The target is a STAS/SEC14 domain-containing protein from Mycobacteriaceae.

Target sequence: MIEVLQDMPAGVAGIRVSGRVTANDFHQFTPALDRMLDTDEIRFVEVIGSDYEGFGPGGLLADVKQGFRTIKHLRGFKRTAVVTDKEWIGHTLHALAWMIPGEVALFGLDQIDAAKQWAAS

Starting binder sequence: NAKRKAALGAMFFIHLPPENVKDPAAIKQLLKDASEEYAEEDSEDFDSDDDKKEFVNAILNAFDAFQ

Backbone model:
């Protein structure tokens, strides 16, 4: 499931992913993504819940396709906060952070307010 | 430019659980098919067929580096 987060600092967009993420989840998220990508400075928070289990039906393909839409707006990315307690996400992010545009930081689930403020800075 | 396009390939892999990497060849083929499909759907974003191929190869190289 993908949820668009409310109560974000000004200029910051956020989502929470949980359970299995499907193609339908990405399709419903696309309008919010497109609005975020139309800004000059993209500040993003992604909360990956402890109940996140990976991809459901069509999810991997949809994730890849949405990533390509994001590529068109690479230069706009300023800060991306990844909020999770999953160790494998932390290891993957550490290995690949040098390839991700802008600044990327990892926060624990108990640090979501710090993540929001860091993304807004 | 190709290096910047490849950097976004890395953003997919933070969502990919380790157990889903059991068949890397299958995942790599899925990435290839999806990136080629994207390049055809948004063909106007690319200067040439060579630019499309560079884009696809950059994604596949990012996956290889992930492993």
């Amino acid at each position: 499931m993908i949820e668009v987060l409310q109560d974000m600092p000004a200029g910051v967009a956020g989502i929470r992913v949980s359970g299995r993420v499907t193609a339908n989840d990405f399709h419903q998220f696309t309008p919010a993504l497109d609005r975020m990508l139309d800004t000059d400075e993209i500040r993003f928070v992604e909360v990956i819940g402890s109940d996140y289990e990976g991809f459901g039906p069509g999810g991997l393909l949809a994730d890849v396709k949405q990533g390509f839409r994001t590529i068109k707006h690479l230069r706009g990315f300023k800060r991306t906060a990844v909020v999770t307690d999953k160790e494998w996400i932390g290891h993957t992010l550490h290995a690949l952070a040098w390839m991700i545009p802008g600044e990327v930081a990892l926060f624990g689930l108990d640090q979501i307010d710090a993540a929001k403020q860091w993304a807004a800075s | 430019n190709a290096k910047r396009k490849a950097a976004l390939g890395a953003m997919f892999f933070i969502h990919l659980p380790p157990e889903n990497v059991k068949d890397p060849a299958a995942i790599k083929q899925l990435l290839k098919d999806a990136s080629e499909e994207y390049a055809e759907e948004d063909s106007e974003d690319f200067d040439s067929d060579d630019d499309k191929k560079e884009f696809v190869n950059a994604i596949l190289n990012a996956f290889d580096a992930f492993q």

All structures and binding outcomes described here were computed, and none was measured.

## Mutant 1: p.Ala7Trp

Replacing Ala7 in the binder's first helix with tryptophan left predicted binding about the same. Neither design could be placed reliably on the target, so there were no trustworthy contacts by which to judge the much larger side chain. Alanine stayed.

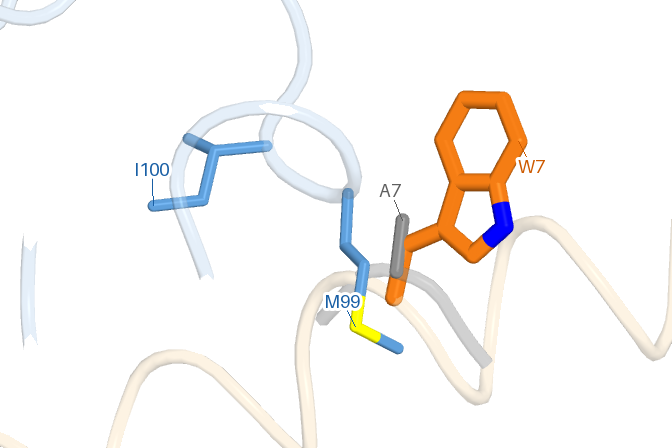
The p.Ala7Trp site with target Met99 and Ile100, showing the old side chain in gray, the new one in orange and target residues in blue. Each close-up shows one of several predicted models, with close polar atoms joined by dashes; the text follows the consensus of the predictions, so the two can differ.

## Mutant 2: p.Ala10Arg

The mutation p.Ala10Arg, one turn further along helix 1, scored level with the starting design. Adding a long, positively charged side chain left the binding geometry unresolved, and the change was not kept.

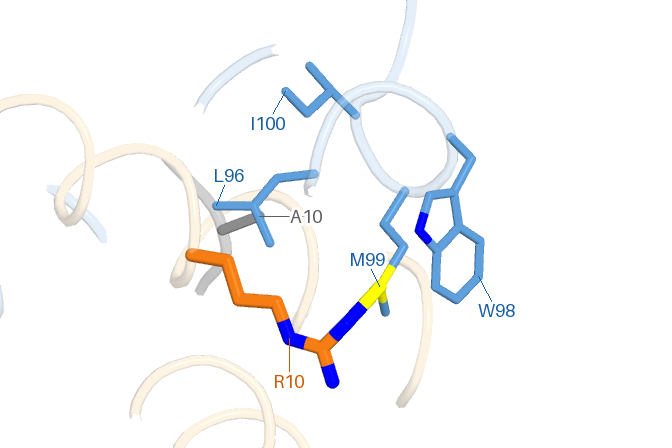
The p.Ala10Arg site with target Leu96, Trp98, Met99 and Ile100.

## Mutant 3: p.Tyr38Arg

With p.Tyr38Arg in helix 2, the binder was predicted to bind more weakly than the start. An aromatic ring had given way to a flexible, charged chain, but both complexes were too uncertain for contacts to explain the drop.

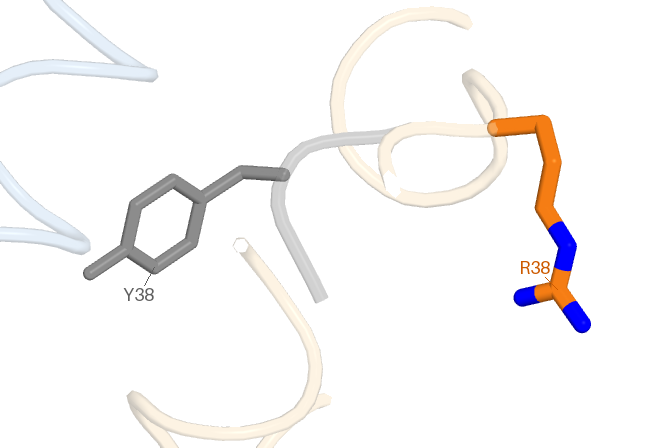
The p.Tyr38Arg site, with the old binder overlaid on the new pose and no target residue near enough to draw.

## Mutant 4: p.Leu31Lys

Also in helix 2, p.Leu31Lys scored below the starting design. Putting a charge in place of a hydrophobic side chain may have disturbed packing, although no dependable model of the complex was available to show this.

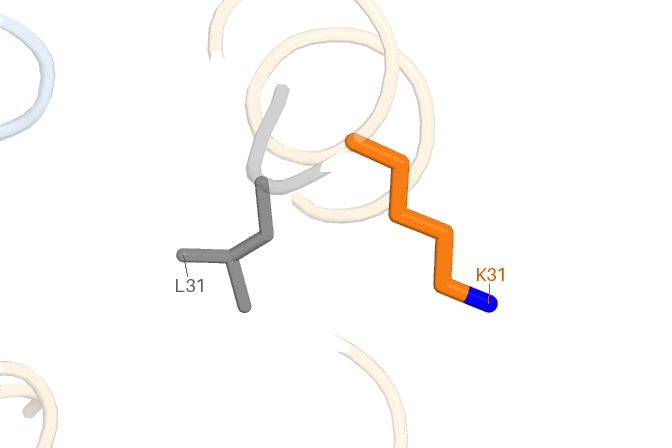
The p.Leu31Lys site, with the old binder superimposed on the new pose and no target residue within drawing range.

## Mutant 5: p.Leu31Gly

Glycine at the same position weakened predicted binding relative to the start, so Leu31 remained. Glycine offers no side chain for packing and tends to destabilize helices. Either could have mattered, but the binder's placement was still uncertain.

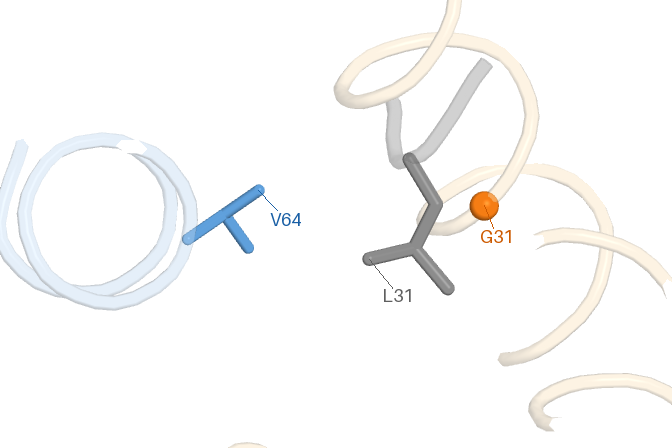
The p.Leu31Gly site with target Val64.

## Mutant 6: p.Asn20Gln

The p.Asn20Gln mutant, altered in the loop after helix 1, was predicted to bind more tightly and became the best design so far. Unlike the start, it took up a well-defined position on the target. Gln20 lay against target Gly54 and Phe55 and hydrogen-bonded to the backbone of that phenylalanine. Glutamine carries the same amide as asparagine on a chain one methylene longer, which plausibly let it reach this target loop.

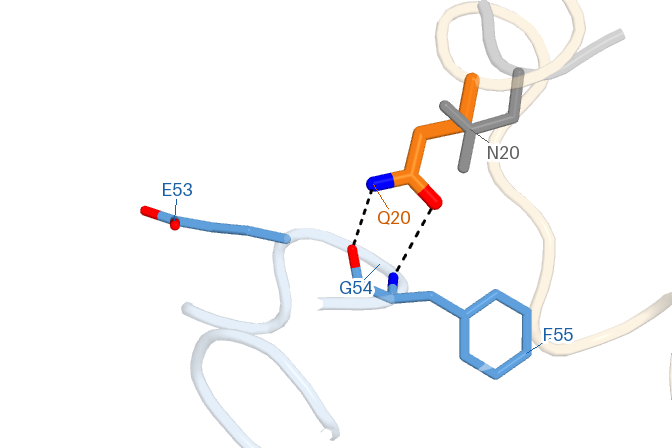
The p.Asn20Gln site with target Glu53, Gly54 and Phe55.

## Mutant 7: p.Ala62Asp

Added to the Gln20 design, p.Ala62Asp in helix 3 scored below it and was dropped. Ala62 had only grazed target Leu96 and Met99, yet with aspartate the complex was no longer predicted reliably. A carboxylate is costly to pull out of water, and those nonpolar neighbors probably offered nothing in return.

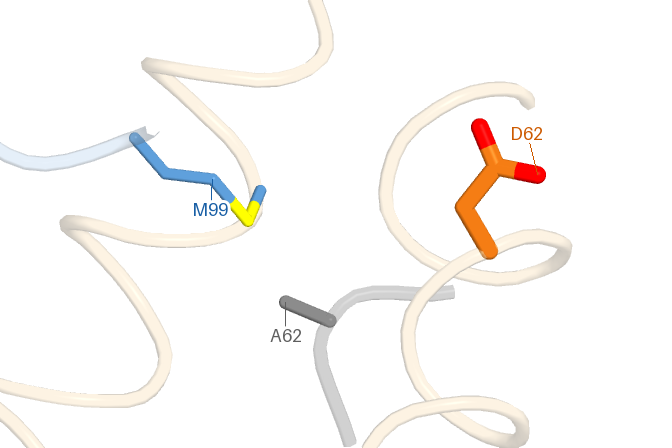
The p.Ala62Asp mutant overlaid on the earlier design's pose, with target Met99.

## Mutant 8: p.Leu31Tyr

Predicted binding fell below that of the Gln20 design when p.Leu31Tyr was introduced in helix 2. Leucine had rested against target Val64, whereas tyrosine left the binder's placement in doubt. Together with the lysine and glycine results, this suggested a need for a medium-sized aliphatic side chain.

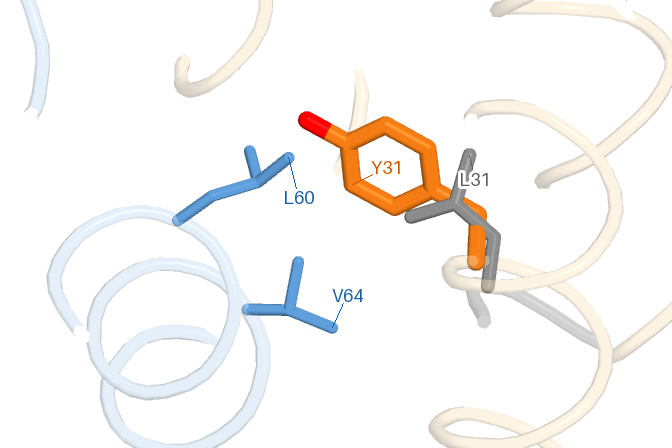
The p.Leu31Tyr site with target Leu60 and Val64.

## Mutant 9: p.Tyr38Val

The helix 2 mutation p.Tyr38Val scored below the best design so far. Tyr38 had leaned on Phe68 and Ile71 in a target helix, and with valine no reliable arrangement emerged. Neither valine nor arginine had matched tyrosine, so its broad aromatic ring seemed to suit this hydrophobic patch.

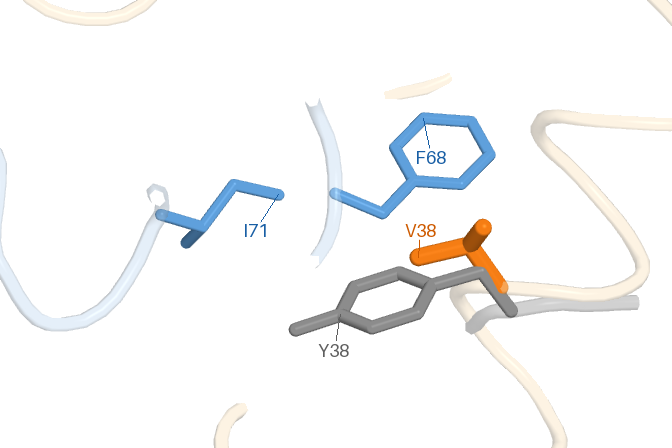
The p.Tyr38Val mutant superimposed on the earlier design's pose, with target Phe68 and Ile71.

## Mutant 10: p.Phe12Ala

With p.Phe12Ala in helix 1, the binder was predicted to bind far more tightly, and Ala12 was carried forward alongside Gln20. Alanine touched target Asp63 and Val64, just as phenylalanine had. The gains appeared elsewhere: binder Arg4 met target Pro101, binder Tyr38 hydrogen-bonded to the backbone of target Phe68, and binder Asp45 reached target Ile71. The ring may have been too bulky for the space, so that removing it let the whole binder seat better.

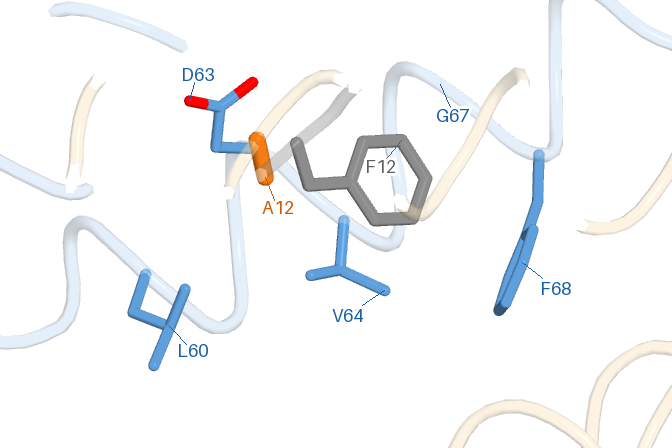
The p.Phe12Ala site with target Leu60, Asp63, Val64, Gly67 and Phe68.

## Mutant 11: p.Phe13Leu

At the next position in helix 1, p.Phe13Leu made no appreciable difference to predicted binding and was not retained. Phenylalanine had packed against target Leu96, while leucine only brushed Leu96 and Thr92. Binder Asp45 also gained contact with target Lys72. The site appeared to tolerate a smaller hydrophobic residue without benefiting from it.

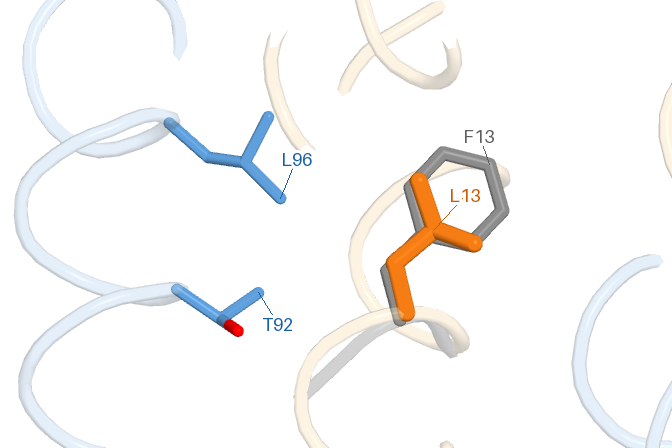
The p.Phe13Leu site with target Thr92 and Leu96.

## Mutant 12: p.Ile14Gln

The p.Ile14Gln mutant, changed in helix 1, scored below the best design so far. Isoleucine had contacted target Val82, Thr92 and Leu93; glutamine kept the helical residues but lost Val82 on the strand. Binder Arg4 also parted from target Pro101, although binder Asp45 picked up target Lys72. A polar amide was probably a poor match for the largely nonpolar site.

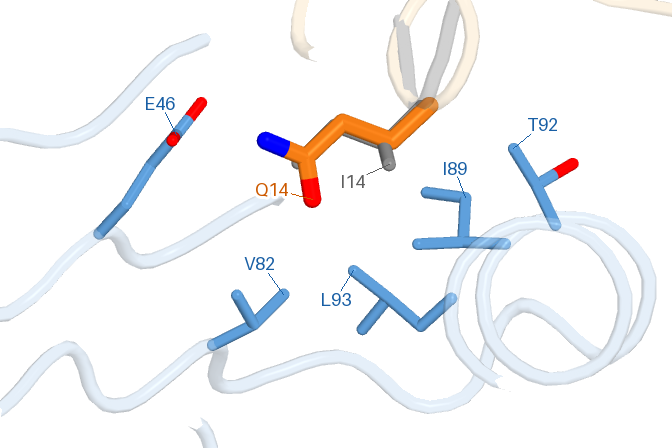
The p.Ile14Gln site with target Glu46, Val82, Ile89, Thr92 and Leu93.

## Mutant 13: p.Ser35Trp

Tryptophan in place of Ser35 in helix 2 gave a design predicted to bind far more weakly. Both residues touched target Phe68, but over in helix 1, binder Lys3 lost target Trp98 and binder Arg4 lost target Leu74 and Pro101. The large indole may have acted as a wedge, keeping its local contact while shifting the rest of the binder. Serine was retained.

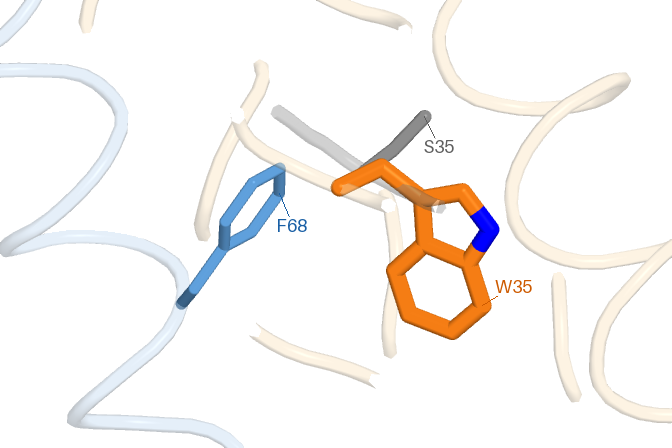
The p.Ser35Trp site with target Phe68.

## Mutant 14: p.Phe66Ile

Near the end of helix 3, p.Phe66Ile scored above the best design so far and was kept, joining Gln20 and Ala12. Phenylalanine had contacted target Thr92, while isoleucine engaged both Thr92 and Leu96, a helical turn apart. Its compact, branched shape perhaps fitted that surface better, even though binder Ile14 gave up its own contact with target Thr92.

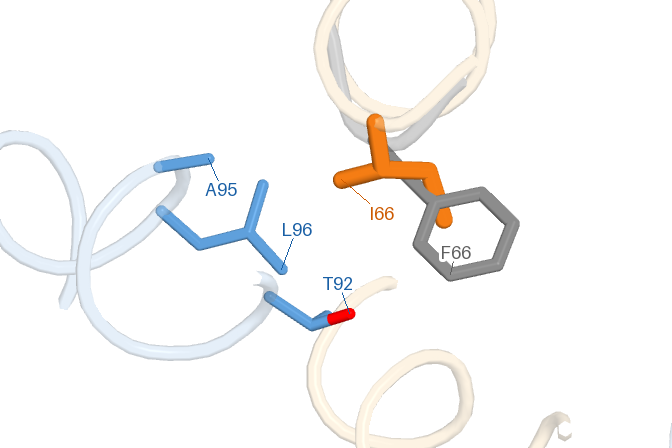
The p.Phe66Ile site with target Thr92, Ala95 and Leu96.

## Mutant 15: p.Ala6Arg

Introducing p.Ala6Arg into helix 1 of the Ile66 design weakened predicted binding, so alanine stayed. Ala6 had lightly touched target Met99, but arginine found no consistent partner. Binder Lys3, Ala7 and Ile27 also lost their contacts with target Trp98, Ile100 and Leu60, respectively. A long, charged chain beside this hydrophobic stretch may have unsettled the fit.

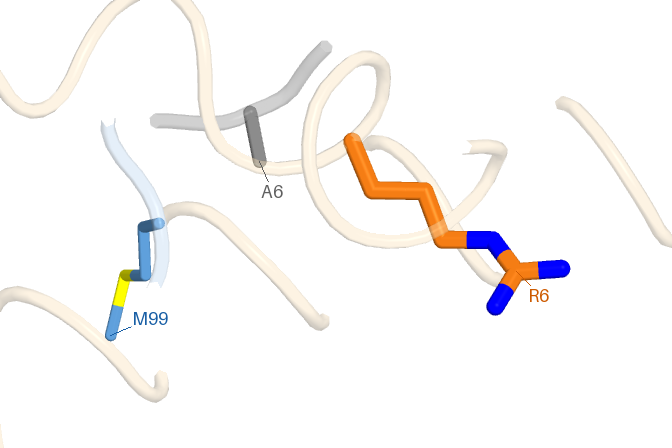
The p.Ala6Arg site with target Met99.

## Mutant 16: p.Leu8Met

The helix 1 mutation p.Leu8Met scored about even with the best design so far and was not adopted. Leucine had nestled among target Thr70, Ile71, Leu74, Phe77 and Pro101, of which methionine kept Ile71, Phe77 and Pro101. Binder Ile27 and Leu31 also lost touch with target Leu60 and Val64, respectively. The contacts did not explain why these losses cost so little, though methionine's similar hydrophobic character may have sufficed.

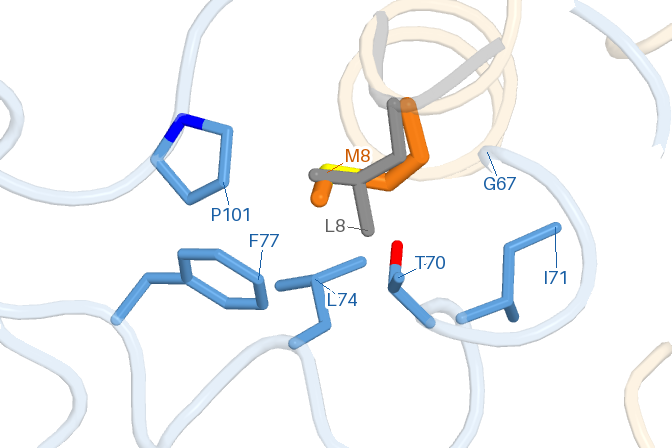
The p.Leu8Met site with target Gly67, Thr70, Ile71, Leu74, Phe77 and Pro101.

## The best design and what the target favors

Mutant 14, combining p.Phe12Ala, p.Asn20Gln and p.Phe66Ile, was the best of the series. It scored far above the start and had a confidently predicted interface.

Final binder sequence: NAKRKAALGAMAFIHLPPEQVKDPAAIKQLLKDASEEYAEEDSEDFDSDDDKKEFVNAILNAFDAIQ

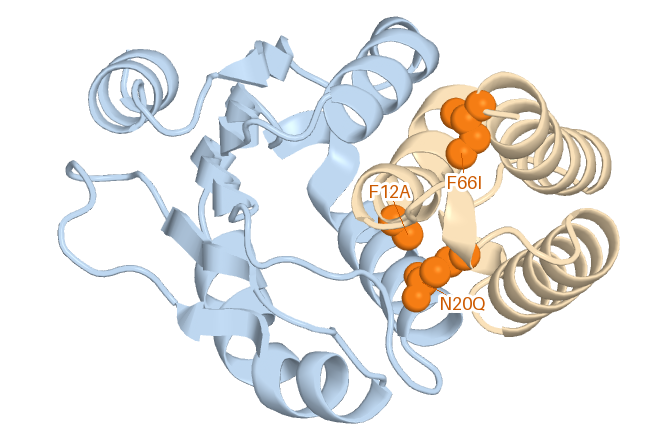
The whole final complex, with the target in pale blue, the binder in pale orange and side chains that differ from the start as orange spheres.

In this model, binder helix 1 carried much of the interface. Leu8 occupied the hydrophobic site around target Phe77, Ile14 reached target Val82 and Leu93, and His15 hydrogen-bonded to target Glu46 and Asp63. From helix 2, Leu31 and Tyr38 covered target Val64, Phe68 and Ile71. Salt bridges joined binder Glu37 to target Lys65, and binder Asp42, Glu44 and Asp45 to target Lys72, although these acidic residues and His15 were never varied.

The predictions favored a binder with hydrophobic side chains at positions 8, 13 and 14, leucine at 31, tyrosine at 38 and isoleucine at 66. They also favored small residues at 12 and 35, and glutamine at 20 to reach the target backbone. They disfavored bulky rings at 12, 31 and 35, a polar amide at 14, shrinking the side chains at 31 or 38, and the charged residues tried at 6, 31, 38 and 62.